Interviewer: The target is a DNA-binding NtrC family response regulator from Acidobacteriaceae.

Target sequence: MPEMIKTGLLLVDDDDDLRETLRLILEHGGFEVLSAGNVNDALKLIGANIFDVLVSDLHVPNDGDGLTVVSGVRHSNPKAVTVIFSAHPEMKAAAAAILAQTDEVFVSHRPS

Starting binder: MNYILIFIVIAELLRLIIPIILDEEDRKEIEKAIEEFMKNGYKSYKEAKKGLKELAKEVKKKLFK

The two are predicted to dock like this:
Amino acid sequence: MPEMIKTGLLLVDDDDDLRETLRLILEHGGFEVLSAGNVNDALKLIGANIFDVLVSDLHVPNDGDGLTVVSGVRHSNPKAVTVIFSAHPEMKAAAAAILAQTDEVFVSHRPS
Amino acid sequence: MNYILIFIVIAELLRLIIPIILDEEDRKEIEKAIEEFMKNGYKSYKEAKKGLKELAKEVKKKLFK
């Protein structure tokens, strides 16, 4: 998928079922989605494509591997929007590490 | 002006695209499911990711049914 007519999205997650389910949802939402199950495959896709959005698990499969993917996407497209997903309640230390390597990290706990 | 916008929970991303892809009845059900996911006190990474997978499957069901 080297030509990105729609918004190009890279999805990185090591859970095959979750990754495929999310890919289908995001494609239905109008994104052109490429996915990878590990850092090496994600970096190959980044080398061959320019992405507008990155959605990555922080743990792929090792803690902090998502930061490597973020760095790669940002190098390739400095304007890319990056989204790190983690539902792990003890990820405050990981969020601090992400903050040290990124411009901005948001954590939402609002019930609305 | 090189932002990276990082969300800890994929549910916030789903909240952004759901008005585009679901009718109002399905959107309200999924928004309620997202709120429940966000409020749940998960004890481990694996439990939280399993919860996210269940939420994603609910969204998929609405899209194709």

Designer: The structures are modeled, and every binding effect is a prediction drawn from them, not a measurement.

Interviewer: Do the binder mutations N40T and Y45W make the association less stable?

Designer: Yes, it is predicted to be less stable. Binder loop residue N40 has no steady contact, while Y45 in helix 3 hydrogen-bonds to target D57 and rests against target H59. The candidate has no reliable placement, so I can't blame either mutation alone.

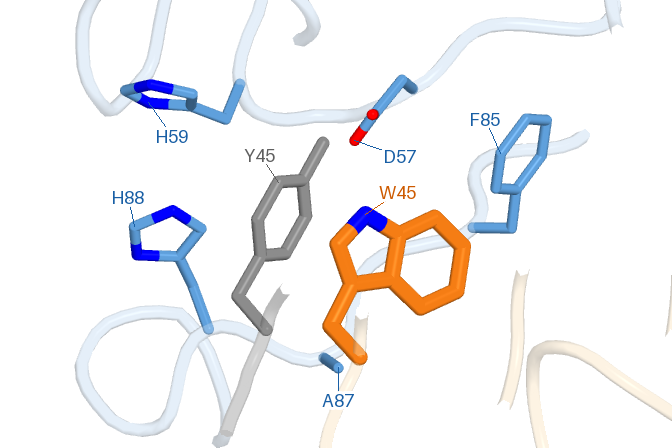
Binder Y45W is shown near target D57 and H59, with the old side chain gray, the new one orange and target residues blue. Only one of the repeated predictions is pictured each time, with dashes for its possible hydrogen bonds; a bond that most other predictions lack is treated as absent in the text.

Interviewer: Is the starting design with A11V and Y45W a weaker or stronger partner?

Designer: Weaker, the prediction suggests. Binder A11, in helix 1, makes no lasting contact. Tryptophan again removes the tyrosine hydroxyl that can bond to target D57, but the pose is uncertain and the two effects can't be separated.

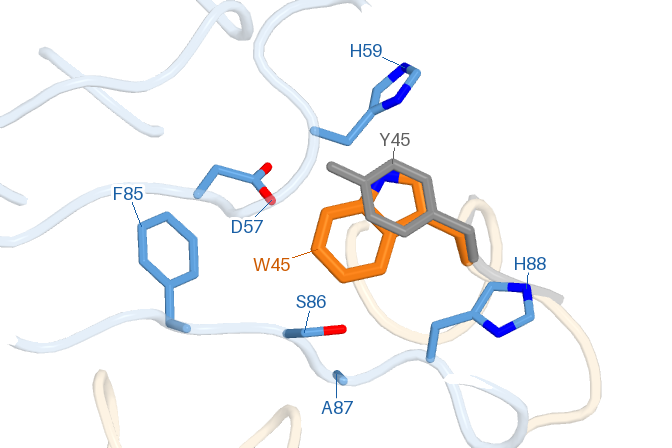
Binder Y45W is laid onto the earlier pose, beside target D57, H59 and S86.

Interviewer: How does Y3W rate: better binder, worse or equivalent?

Designer: A worse binder, as modeled. Binder Y3, in helix 1, only grazes target A80, D103 and E104, and with tryptophan no clear pose emerges. Such light contacts don't explain the loss.

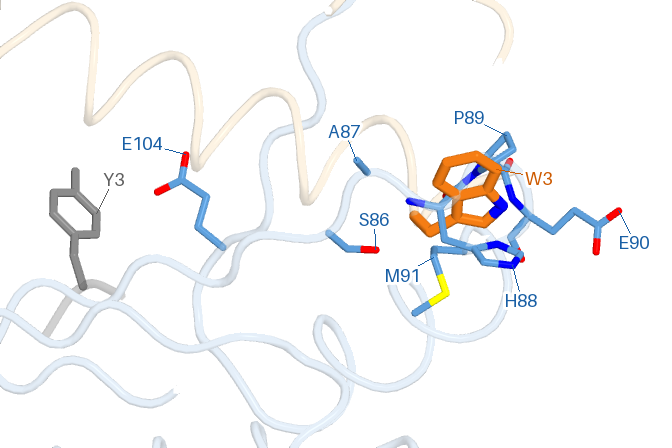
Binder Y3W is laid onto the earlier pose, near target A87, H88 and E104.

Interviewer: Is binding impaired by Y42N?

Designer: Yes, predicted binding is impaired. Binder Y42 sits in a loop and just brushes target P89. The asparagine candidate can't be placed with confidence, for no obvious reason. The starting design remains the running best.

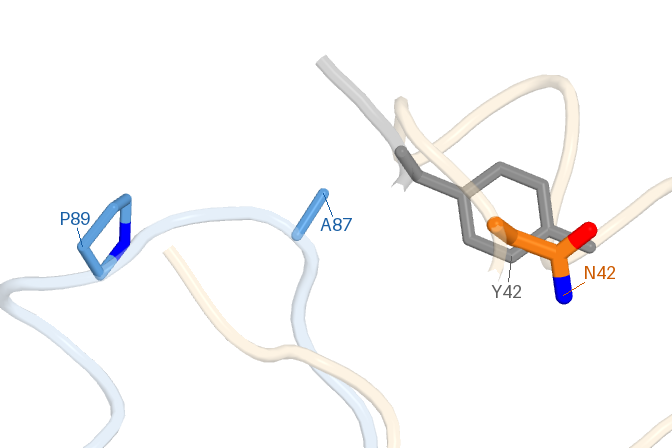
Binder Y42N is shown with target A87 and P89.

Interviewer: Do I6G, I10L, Y45W and V59I together improve binding?

Designer: Yes, a large predicted improvement, and this becomes the running best. The pose shifts. In binder helix 1, position 6 trades packing against target I84 and I98 for a backbone hydrogen bond with target S86, while L10 keeps target F85 and adds V83. In helix 3, W45 leaves target D57 and H59 to lie against S86, A87 and H88, and binder I59 still meets target I25.

Binder F7, V9 and I17 gain target F85, V83 and F31 respectively, though binder L13 loses target V55. Broader nonpolar packing plausibly helps, but no single mutation earns the credit, and Y45W also appears in two weaker candidates.

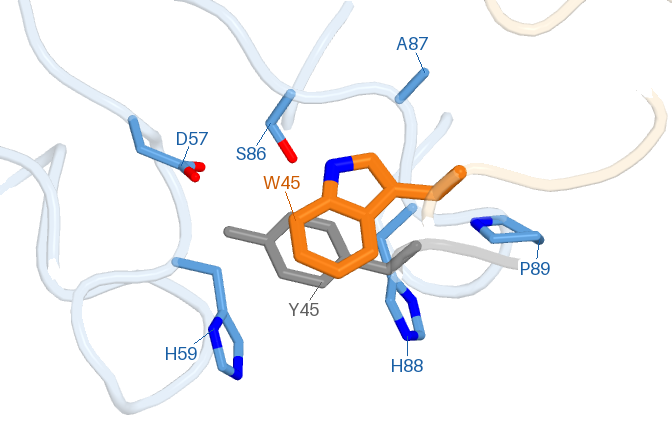
Binder Y45W is shown among target D57, H59, S86, A87 and H88.

Interviewer: Does adding V9P destabilize the association?

Designer: No, the modeled association becomes more stable, so P9 is carried forward. This helix 1 position keeps target V83 and adds L99, while binder K53 gains target D17. Proline often disrupts helices, but here its compact ring may suit the nonpolar surface.

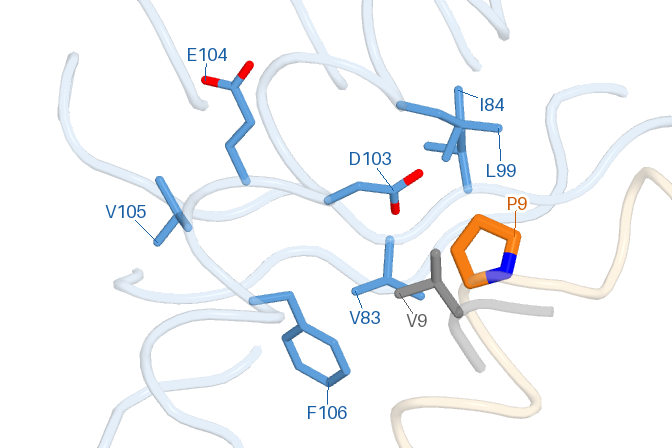
Binder V9P is shown with target V83, L99 and F106.

Interviewer: Is the candidate with K53R and I59A a weaker or stronger partner?

Designer: Much weaker, it appears from the prediction, and without a dependable pose. In helix 3, binder K53 forms a salt bridge with target D15 and touches D17 and L18, while binder I59 covers target I25. Arginine keeps the charge but changes shape, and alanine removes nonpolar bulk. Either could contribute.

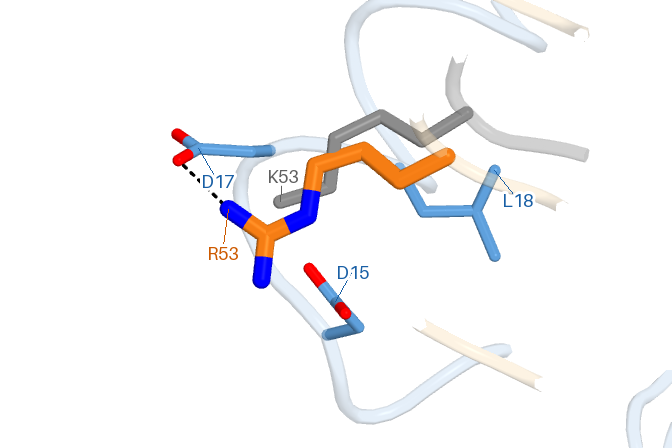
Binder K53R is shown with target D15, D17 and L18.

Interviewer: And I21M with K53R: better, worse or equivalent?

Designer: A worse binder, by prediction. In helix 1, binder M21 keeps isoleucine's contact with target H28 and adds G29. Binder R53 retains the target D15 salt bridge and L18 contact but loses D17. Lysine may fit better, although methionine's flexibility could also carry a cost.

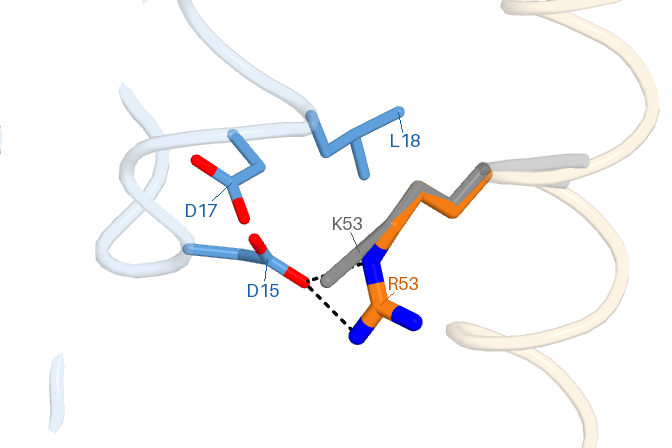
Binder K53R appears beside target D15, D17 and L18.

Interviewer: Does L16A impair binding?

Designer: No, predicted binding is preserved. Binder L16, in helix 1, leans on target F106, whereas alanine has no steady partner. Binder P9 picks up that phenylalanine and binder G6 makes a backbone hydrogen bond with target S86, which may compensate. The running best keeps L16.

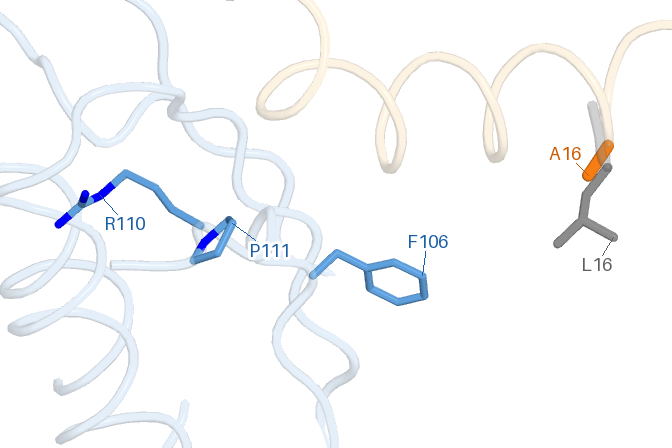
Binder L16A is shown with target F106, R110 and P111.

Interviewer: Do I59G and F64E represent an improvement?

Designer: No, a large predicted regression, with no trustworthy pose. In helix 3, binder I59 contacts target I25, and binder F64 lies against target L24 and H28. Glycine removes a side chain and tends to loosen helices, while glutamate replaces an aromatic ring with a charge. This pair alone can't tell us which matters.

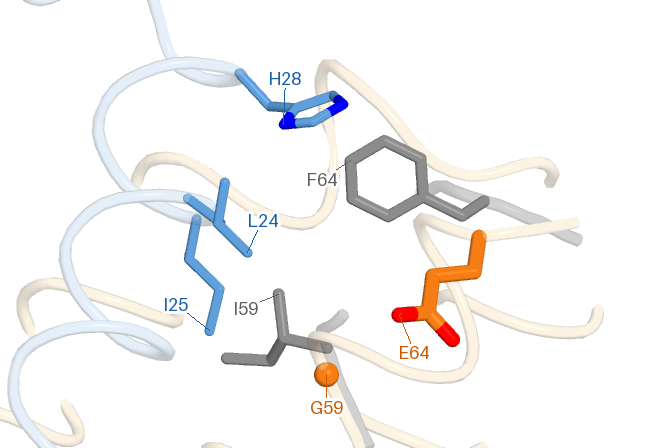
Binder F64E and I59G are shown with target L24, I25 and H28.

Interviewer: Do F7V, W45I, K53Y and F64Q make the association less stable?

Designer: Yes, far less stable in the model. Binder V7 still touches target F85, but I45 on the binder loses that ring while keeping target S86 and A87. Binder Y53 gives up the salt bridge to target D15, and binder Q64 has no steady contact.

The pose moves, and binder Y3 loses target A87 while binder L13 loses target L26 and F31. Gains elsewhere, including backbone hydrogen bonds to target T82 and I84, apparently can't offset the lost packing and charge pairing.

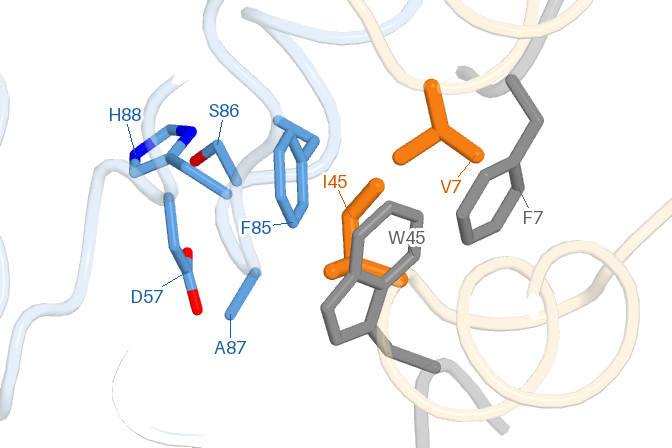
Binder W45I and F7V are shown with target F85, S86 and A87.

Interviewer: Do Y3G and L10Y make a weaker or stronger partner?

Designer: Weaker, according to the prediction. Glycine removes binder Y3's contact with target A87. In a shifted pose, binder Y10 hydrogen-bonds to target D13 and the D57 backbone, and meets target L22, V55 and F85 but no longer V83. Burying a hydroxyl may cost more than those bonds return, though Y3G could equally be responsible.

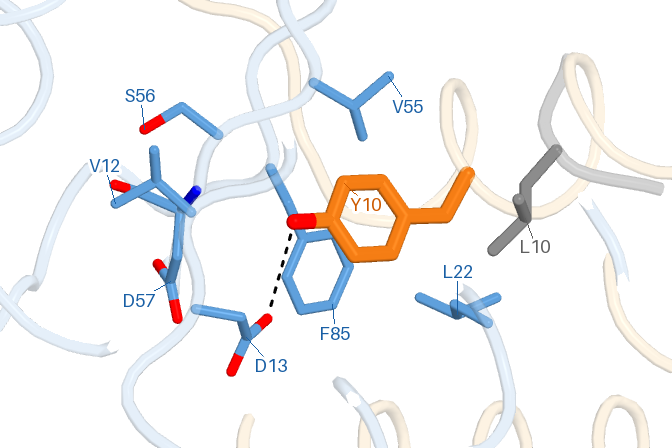
Binder L10Y is shown among target D13, L22, V55, D57 and F85.

Interviewer: How would you evaluate L52Q with A56G?

Designer: A far worse binder, as computed, with no settled placement. In helix 3, binder L52 sits against target L18, and binder A56 against target T21. A polar amide probably suits the target leucine poorly, and glycine may weaken both packing and helix, but their shares are unknown.

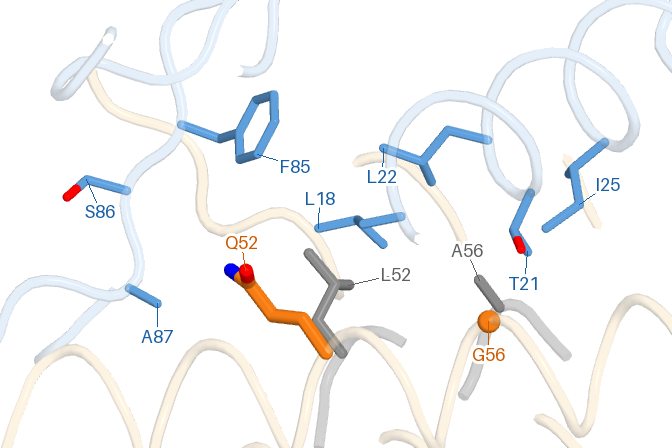
Binder L52Q and A56G are shown with target L18, T21 and L22.

Interviewer: Is binding impaired by M1S and L52M?

Designer: Not at all; it's predicted to be enhanced, and both mutations join the running best. Binder position 1 has no steady contact before or after. Binder M52 meets target L18 just as leucine does, while binder L13 loses target F31. Methionine may fit more comfortably, but the contacts don't explain the gain, and neither mutation is isolated.

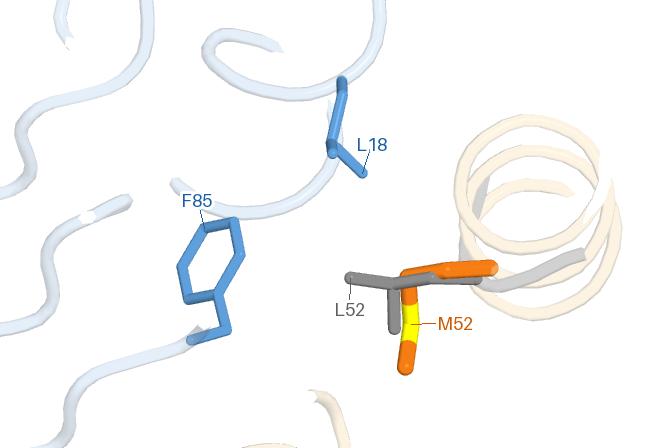
Binder L52M is shown with target L18 and F85.

Interviewer: Is K60L an improvement?

Designer: No, modeled binding is neither better nor worse. Both side chains lie against target T21 and L24 from helix 3, suggesting that lysine's hydrocarbon stretch matters more here than its charge. Binder K57 gains a salt bridge to target D17 without a net benefit. The running best keeps K60.

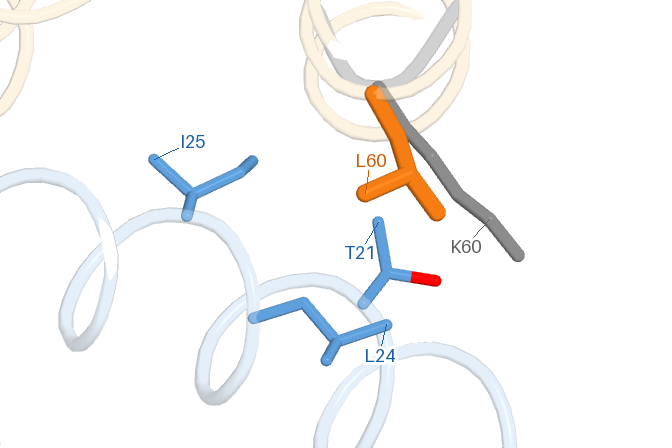
Binder K60L is shown with target T21, L24 and I25.

Interviewer: Do I21Y and I59V destabilize the association?

Designer: Yes, it is predicted to be far less stable. Binder Y21 keeps target H28, adds G29 and hydrogen-bonds to both backbones, and binder V59 still reaches target I25. But the pose shifts: binder F7 and W45 both lose target F85, and binder L13 loses target V83. The new bonds seem to come at the expense of more valuable packing.

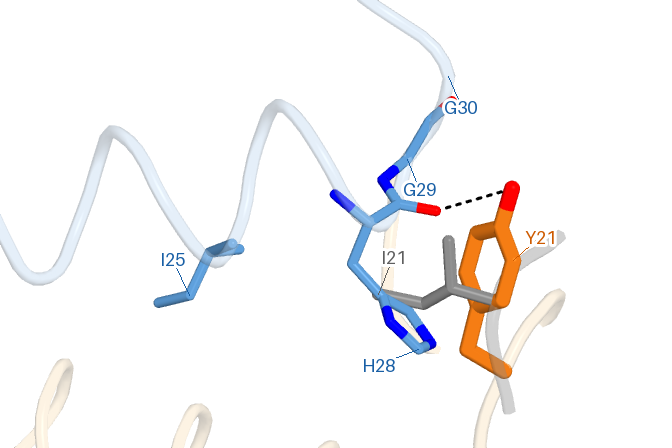
Binder I21Y is shown with target I25, H28 and G29.

Interviewer: And F64E alone: better, worse or equivalent?

Designer: Equivalent, as predicted, so the running best keeps F64. Glutamate loses the phenylalanine's contact with target H28 at no evident cost. That points to I59G as the likelier cause of the earlier paired loss, although the background differs a little.

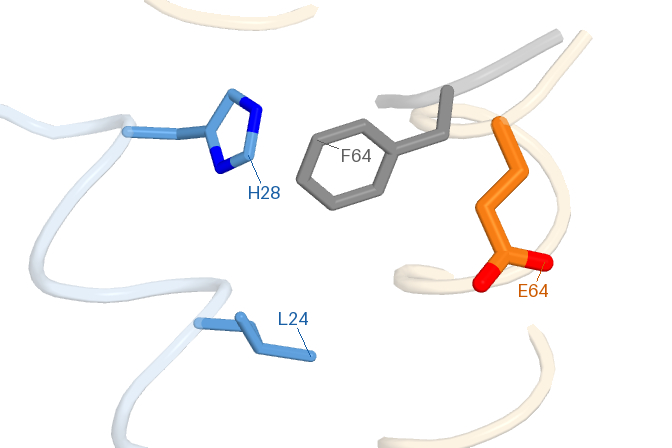
Binder F64E is shown with target L24 and H28.

Interviewer: Which design is best overall?

Designer: The one carrying M1S, I6G, V9P, I10L, Y45W, L52M and V59I. It is predicted to bind far better than the start, with a confidently modeled interface.

Final binder: SNYILGFIPLAELLRLIIPIILDEEDRKEIEKAIEEFMKNGYKSWKEAKKGMKELAKEIKKKLFK

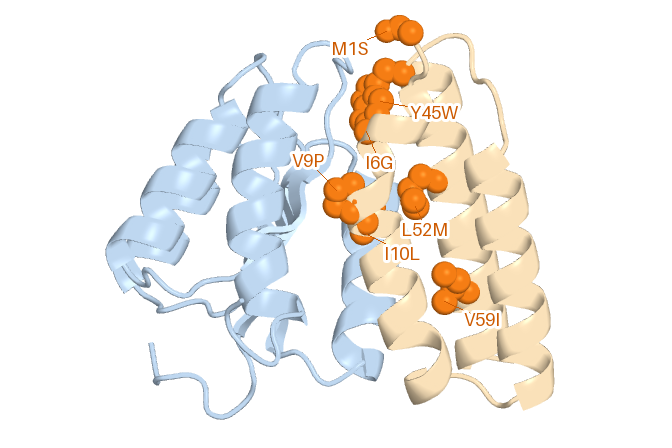
The whole final complex is shown with the target pale blue, the binder pale orange and side chains that differ from the start as orange spheres.

Interviewer: What does this target want from a binder?

Designer: The predictions favor nonpolar cover over the target strand bearing V83 and F85. Binder P9 and L13 meet the valine, and binder F7, L10 and the broad ring of W45 meet the phenylalanine. Only proline's benefit is isolated; tryptophan is favored only in company with G6, L10 and I59.

Along the target's helix, they favor hydrocarbon: binder M52 on target L18, binder A56 on target T21, binder I59 and L63 on target I25, and binder I21 on target H28. The acidic patch is matched by lysines, with binder K49 pairing with target D13, D14 and D57, and binder K53 with target D15. Binder positions 16, 60 and 64 look more forgiving, accepting alanine, leucine and glutamate respectively.

The predictions disfavor Y3W and Y42N. They also disfavor combinations that shrink binder position 59, make 52 polar, replace K53 or put tyrosine at 10 or 21. Above all, they favor keeping the packing around target V83 and F85 over trading it for extra hydrogen bonds.